# Tuning a helical minibinder against a NUDIX protein

The target was a NUDIX domain-containing protein from the Haloarculaceae, and the binder was a 63-residue miniprotein. Nothing here was made or tested in a lab: all structures and binding effects are predictions.

Target sequence: MTASDSRPASGPGPIYDPESLRDSDDVPFHEDTETVDETTLDRLEAMDDMAPVGVTDEDDETLVMQVTETCDWKIPAASVGPDDDFAATARRWVETNAGVAVELTAVEGVWRFEARSADSDRTAERYFVVFAASPAESRNADGEAVDIGWFTDLPADAVAVPGTDLFFD

Starting binder: MKLSKSEKKEIIKIGKKYLKKKMKKNPKIAIPLMILFQRYIEKGDLDKALEILEEMIKKIEKQ

Computed backbone of the complex, before any changes:
């Protein structure tokens, strides 16, 4: 052990551009392309990129949450603004909404969804950068979400966002 | 007649069950649309949520 420890970093650094991960050999990069009408393309342009987070504890159970009373259960998934760091945004979102301090441990993959207009040269892309994380403490604080839970299996009424099945048996 | 807030919520509930059943066979572009739909529900914008729901159902039924 040294004060000037040069061991490899245990978690991901800042990520501003998901395309930078395309060149990484250890991050799977998934792509899907579909031709859509102009209304669908407008909707994709209006949404933010996302950062789903698989927060897995020492008992190999993963955090699933319901942000509001009417939302479906899903793993935490942060909205990431166009100039924001995916990693920092994901960590802060989980801490604020689930009340769980976390350390990001890896990037598990990138999902790129591309929409192309049937009627024009327009395209839109949406990125999901999926993180693995572990709780930094054994005790949770209350968050802003309506409900949270820790599961080995995804609840039957949950929605699977990109990367969800990486964290469940 | 204009739909009440309660009626909009009920239509959304029924439509979500329908989509969940059908989406296992759908194009992967439906995934971002489902997430956008969830965002409008979170914001309480039921009119926008219903628009997206209708669009997704229409897309599924074209198959």
């Amino acid at each position: 052990m040294t004060a000037s420890d040069s061991r490899p970093a245990s978690g991901p650094g800042p990520i501003y551009d998901p395309e930078s991960l395309r060149d990484s050999d250890d991050v799977p990069f998934h792509e899907d392309t579909e031709t859509v009408d102009e209304t669908t393309l407008d909707r994709l342009e209006a949404m933010d990129d996302m950062a789903p987070v698989g927060v897995t504890d020492e008992d190999d159970e993963t955090l699933v949450m319901q942000v509001t009373e009417t939302c479906d259960w899903k793993i935490p998934a942060a909205s990431v603004g166009p100039d924001d760091d995916f990693a920092a945004t994901a960590r802060r979102w989980v801490e604020t909404n689930a009340g769980v301090a976390v350390e990001l441990t890896a990037v598990e993959g990138v999902w790129r969804f591309e929409a192309r207009s049937a009627d024009s040269d327009r395209t839109a892309e949406r990125y999901f950068v999926v993180f693995a994380a572990s709780p930094a403490e054994s005790r949770n604080a209350d968050g802003e979400a309506v409900d949270i839970g820790w599961f080995t299996d995804l609840p039957a009424d949950a929605v699977a966002v990109p990367g969800t099945d990486l964290f469940f048996d | 007649m204009k739909l009440s807030k309660s009626e909009k919520k009920e239509i959304i509930k029924i439509g979500k069950k329908y989509l969940k059943k059908k989406m296992k066979k759908n194009p992967k572009i439906a995934i971002p649309l489902m997430i956008l739909f969830q965002r409008y529900i979170e914001k309480g914008d039921l009119d926008k949520a219903l628009e997206i729901l209708e669009e997704m159902i229409k897309k599924i039924e074209k198959q």

The starting design had three helices. Its second helix and the preceding loop lay across a greasy patch formed by the target's Leu44, Met47, Phe113 and Phe128. Its first helix reached the target loop carrying Thr70 and Asp72, while its third sat against the target's Arg43. Each round made one mutation in the parent, meaning the best design up to that point.

Round 1. K59Q replaced a lysine in the binder's third helix that had no lasting contact with the target. The mutation left the binder equally good by prediction, and the parent was retained. The glutamine only grazed the target's Glu34, Thr35 and Val36, probably too lightly to matter.

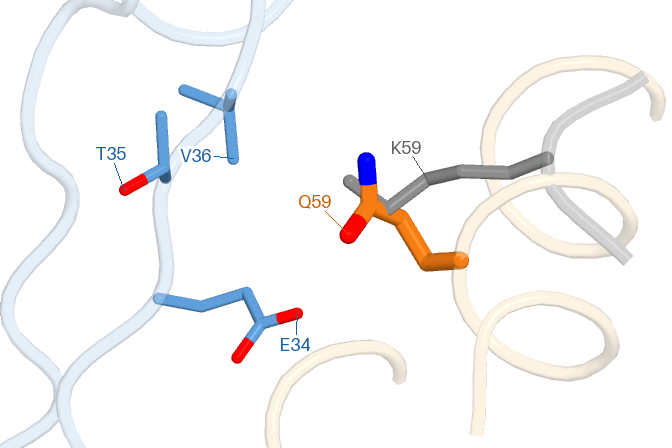
K59Q near the target's Glu34, Thr35 and Val36, with the old side chain in gray, the new one in orange and target residues in blue. Throughout, dashed lines are the polar contacts of just the one model drawn; the text counts only contacts that most of the models share.

Round 2. L33Q put a polar side chain in the second helix, where leucine had rested against the target's Thr40 and Arg43. Predicted binding stayed where it was, so the leucine remained. The pose shifted, and the glutamine kept only the contact with Thr40. This partly polar edge of the site seemed to accept either residue.

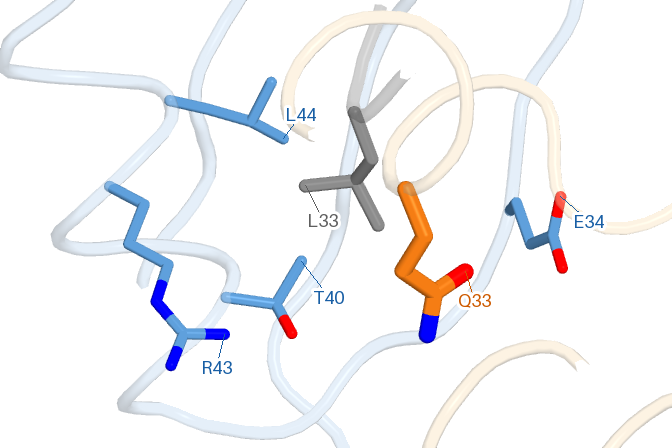
L33Q with the target's Glu34, Thr40, Arg43 and Leu44.

Round 3. I29A trimmed a binder loop residue that had nestled among the target's Glu34, Val36, Leu44 and Ala115. The variant seemed, in the model, to bind about as strongly as the parent, and was set aside. Alanine hardly reached Glu34, but the binder moved, bringing its Pro32 against that residue and its Ile35 against the target's Phe113. That resettling may have offset the lost packing.

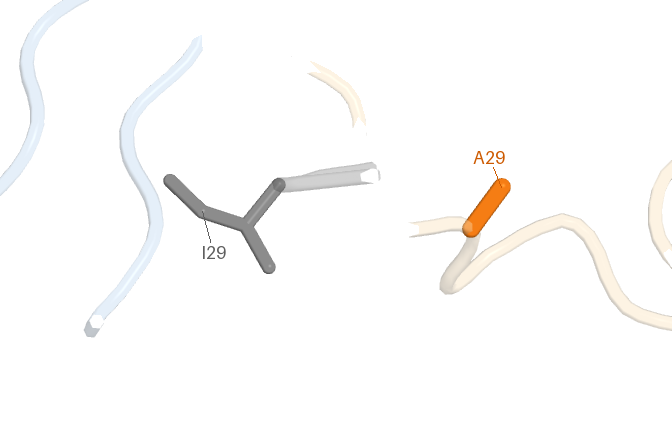
I29A with the old binder overlaid on the new pose, where no target residue is near enough to be drawn.

Round 4. E51R reversed the charge of a third-helix glutamate that had formed a salt bridge with the target's Arg43. In terms of predicted binding, this made the binder inferior to the parent, and it was dropped. The variant could not be placed reliably on the target, so there were no new contacts to read. Presumably, facing one arginine with another turned attraction into repulsion.

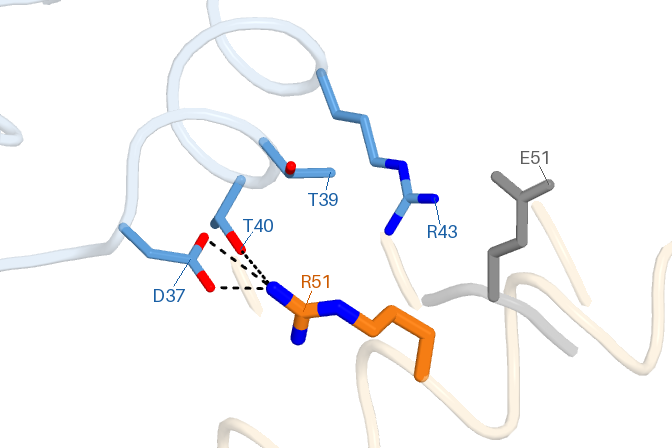
E51R with the target's Asp37, Thr39, Thr40 and Arg43.

Round 5. E55W came one helical turn later, where the binder's glutamate had paired with the target's Arg43 and hydrogen-bonded to Thr40, despite lying near the negative Asp37. Computed binding deteriorated, and the parent stood. Again no trustworthy pose emerged. A bulky indole may have fitted poorly into this polar corner, though without a pose that remained a guess.

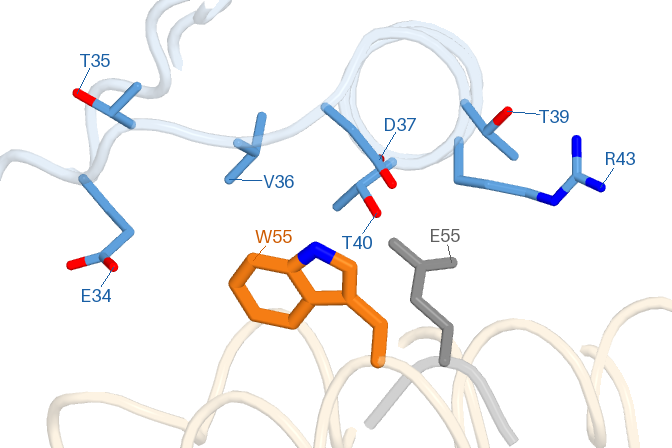
E55W beside the target's Asp37, Thr40, Arg43 and their neighbors.

Round 6. P27N exchanged a binder loop proline that had leaned on the target's Glu34. It left a binder predicted to be just as good, and was not kept. The asparagine found no stable partner, suggesting that the proline's contact was dispensable. The binder's Glu55 also lost its salt bridge to the target's Arg43 while its Lys9 gained one to Glu69, a hint that losing the former bridge was not the whole story in round 5.

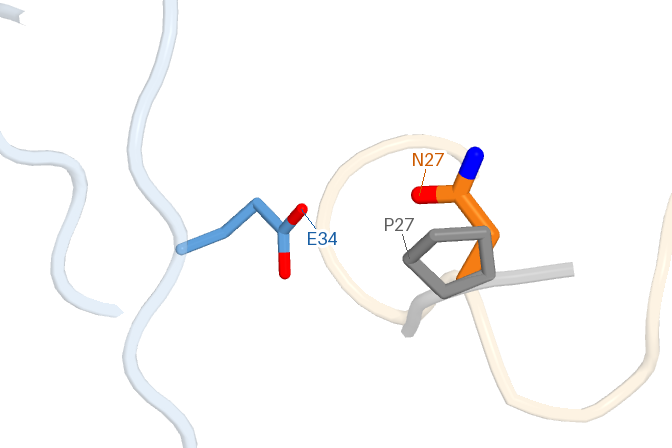
P27N next to the target's Glu34.

Round 7. R39Y changed a second-helix arginine whose contact had been a hydrogen bond to the target's Ser79. Predicted binding got far better, and this design became the parent. The tyrosine lay against the target's Met47, Asp48 and Met50, hydrogen-bonding to both the backbone and side chain of Asp48. Meanwhile, the binder's Lys43 took over the bond to Ser79, and its Ile35 and Leu36 gained packing against the target's Phe113 and Leu44. Tyrosine likely suited this pocket because it offered both a broad ring for the methionines and a hydroxyl for the polar groups beside them.

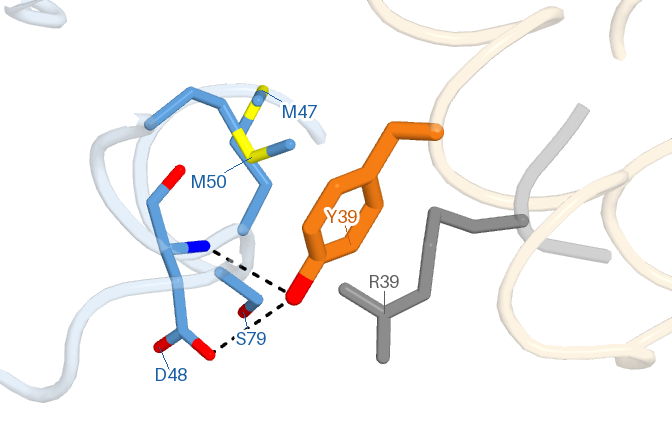
R39Y with the target's Met47, Asp48, Met50 and Ser79.

Round 8. Y39N swapped that tyrosine, with its hold on the target's Met47, Asp48 and Met50, for a small amide. The variant was predicted to bind less strongly than the parent, so tyrosine stayed. Asparagine merely brushed Met50 and Ser79, and the binder's Lys43 lost its bond to the latter. Being able to hydrogen-bond was apparently not enough without the ring's reach and surface.

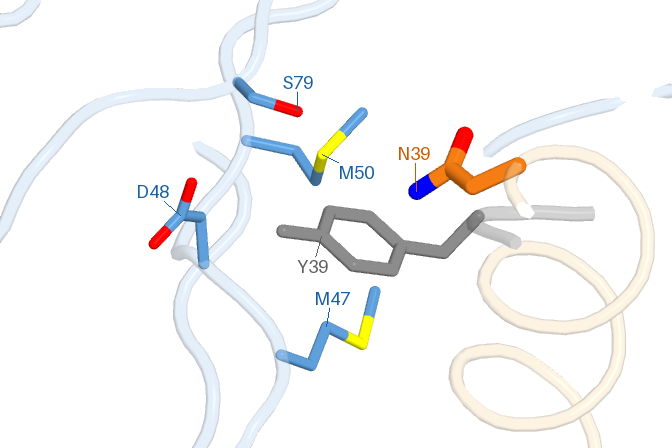
Y39N with the target's Met47, Asp48, Met50 and Ser79.

Round 9. I35T altered a second-helix isoleucine seated on the target's Met47, Phe113 and Phe128. For modelled binding, the result was inferior to the parent and was discarded. Threonine touched the target's Phe128 and Pro162 but no longer Met47 or Phe113. It is branched like isoleucine, but smaller and polar, so it probably covered this hydrophobic patch less well while placing a hydroxyl in greasy surroundings.

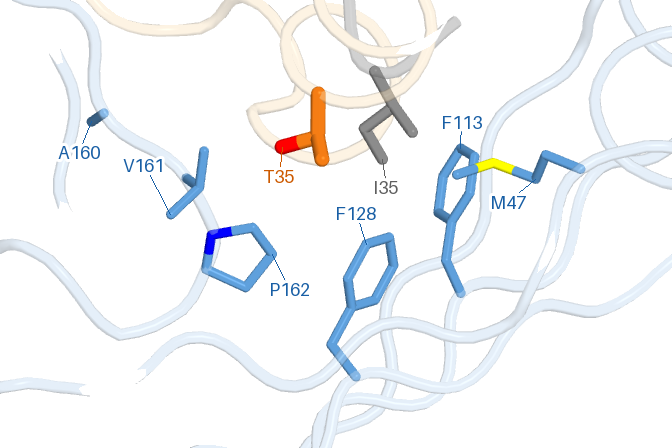
I35T among the target's Met47, Phe113, Phe128 and Pro162.

Round 10. Q38N shortened a second-helix glutamine that had hydrogen-bonded to the target's Asp72. Predicted binding held steady, and the parent was unchanged. The asparagine made no persistent contact, so the original bond seemed to be worth little, as is common where water competes for the same partners.

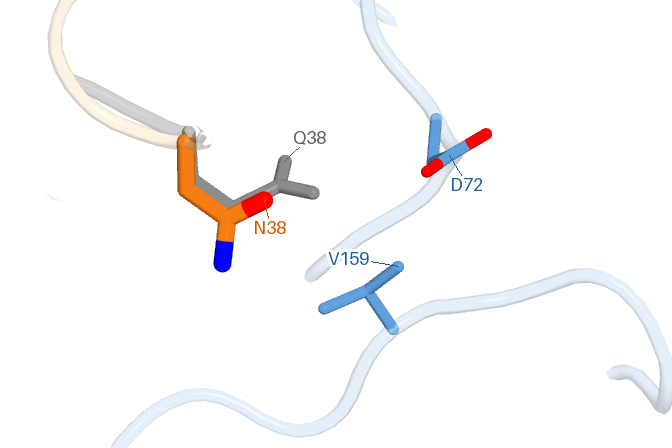
Q38N near the target's Asp72 and Val159.

Round 11. I52V removed a carbon from a third-helix residue that had pressed against the target's Arg43. The binder came out equally good in the calculation, and isoleucine was retained. Valine still reached Arg43, suggesting that the extra carbon added little.

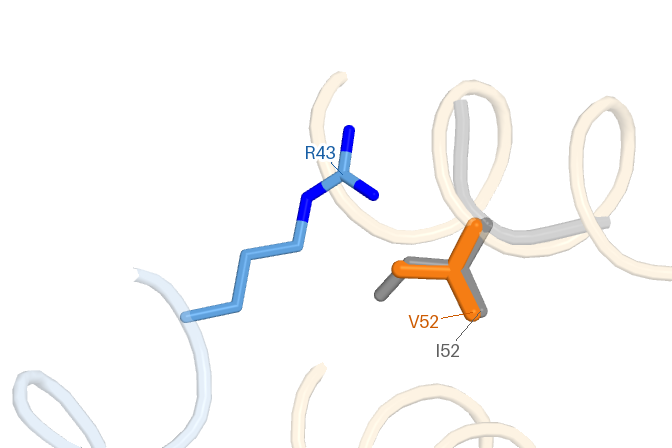
I52V beside the target's Arg43.

Round 12. Y40F took the hydroxyl off a second-helix tyrosine that had only skimmed the target's Arg43, Ala46 and Met47. Expected binding stayed where it was, and the mutation was not carried forward. Phenylalanine just grazed Arg43. Although next in sequence to the binder's Tyr39, this position appeared to contribute little to the interface.

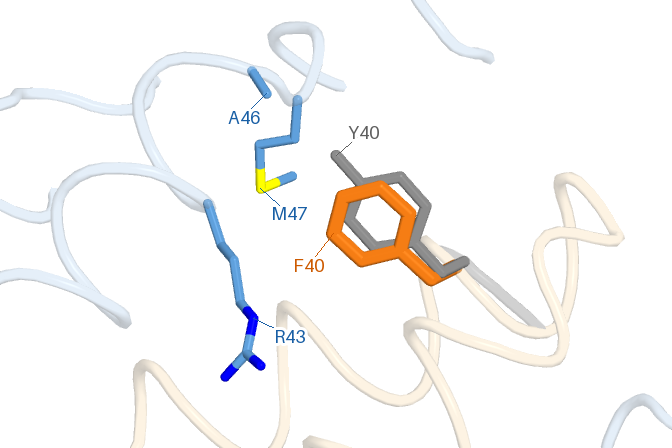
Y40F near the target's Arg43, Ala46 and Met47.

Round 13. P32I replaced a proline near the start of the binder's second helix that had contacted the target's Glu34, Val36 and Leu44. The variant was predicted to bind more strongly and became the new parent. Isoleucine kept those contacts and reached the target's Phe113, and the backbones of binder residues 31 and 32 both now hydrogen-bonded to the target's Glu34. Proline has no backbone NH, so replacing it freed a donor at the helix end, where a carboxylate is a natural partner. That and the larger hydrophobic side chain plausibly explained the gain, though their shares could not be separated.

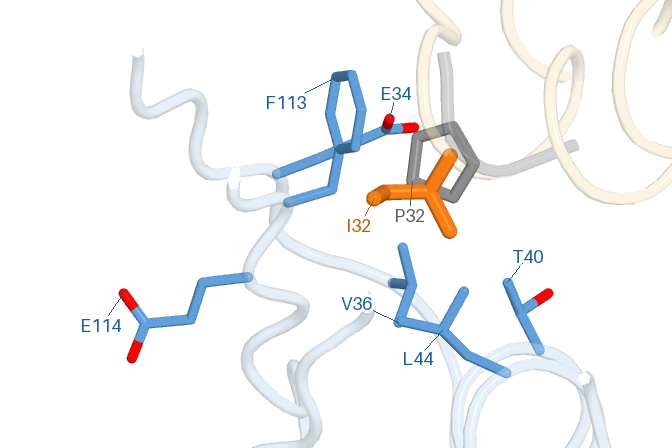
P32I with the target's Glu34, Val36, Leu44 and Phe113.

Round 14. I35L rearranged the branching of the binder side chain that sat on the target's Met47, Phe113 and Phe128. Predicted binding was on par with the parent, which was kept. Leucine held both phenylalanines and traded Met47 for the target's Pro162. Set beside the threonine result, this suggested that hydrophobic bulk mattered more here than exact shape.

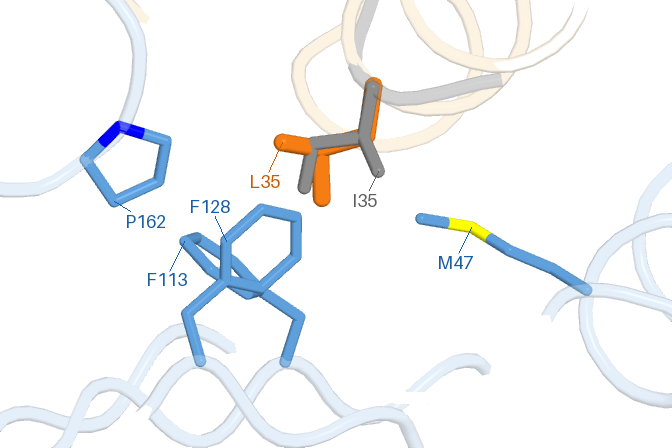
I35L with the target's Met47, Phe113, Phe128 and Pro162.

Round 15. K16Q neutralized a first-helix lysine that had lain against the target's Asp72 and formed a salt bridge with it. Computed binding improved, and the variant took over as parent. Glutamine still rested on Asp72 and hydrogen-bonded to the backbone of the target's Thr70. The binder's Lys20 picked up the salt bridge and bonded to the backbone of the target's Asp157, while its Ile12 met Thr70. The first helix may simply have seated better, but other contacts were lost, including the one between the binder's Ile32 and the target's Phe113, so the explanation was tentative.

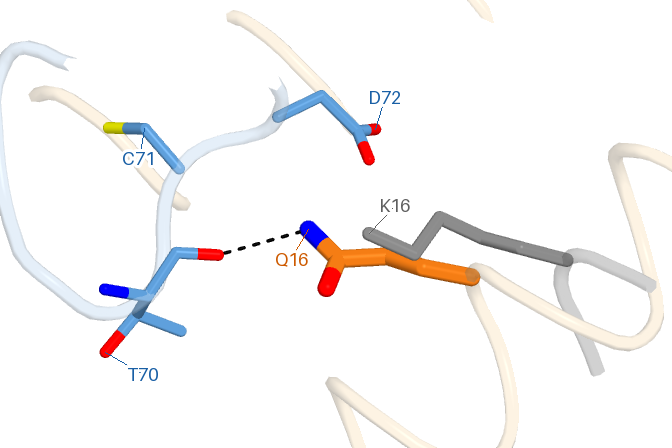
K16Q with the target's Thr70, Cys71 and Asp72.

Round 16. I35L was tried on this new parent, whose isoleucine still contacted the target's Met47, Phe113 and Phe128. It left the binder equally good by prediction, so isoleucine stayed. Leucine once more covered the two phenylalanines and Pro162, supporting the idea that either isomer could fill this spot.

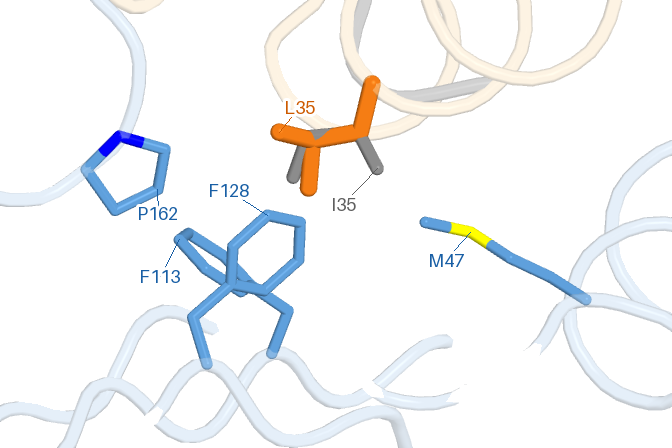
I35L in the round 16 parent, with the target's Met47, Phe113, Phe128 and Pro162.

The best design overall was the one from round 15, carrying R39Y, P32I and K16Q. It was predicted to bind far better than the starting design, and its interface was modelled with confidence.

Final binder: MKLSKSEKKEIIKIGQKYLKKKMKKNPKIAIILMILFQYYIEKGDLDKALEILEEMIKKIEKQ

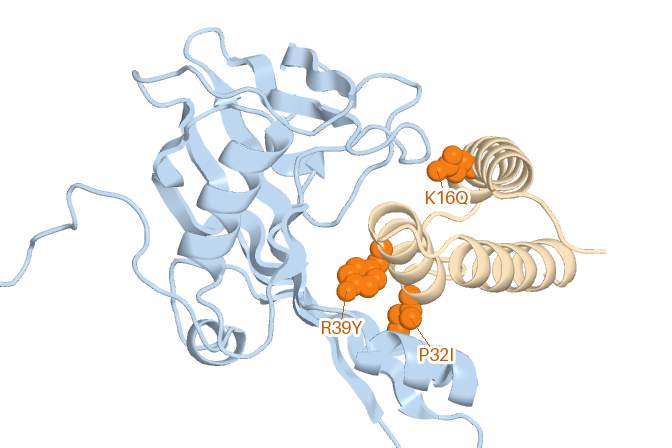
The final complex, with the target in pale blue, the binder in pale orange and side chains that differ from the start as orange spheres.

For this target, the predictions favored an interface carried by the binder's second helix. Position 39 did best with tyrosine, whose ring and hydroxyl served the target's Met47, Met50 and Asp48 together. Position 35 called for a sizeable aliphatic residue, isoleucine or leucine, over the target's Phe113 and Phe128, with the untested Leu36 packing alongside. At position 32, isoleucine was preferred to proline, supplying both hydrophobic contact with the target's Leu44 and a backbone NH for its Glu34.

Around that core, the models favored glutamine at binder position 16, with Lys20 pairing with the target's Asp72, and glutamate at position 51 facing the target's Arg43. Binder positions 27, 29, 33, 38, 40, 52 and 59 each tolerated the substitution tried. The changes to avoid, by prediction, were small polar residues at 35 or 39, a positive charge at 51 and a bulky tryptophan at 55.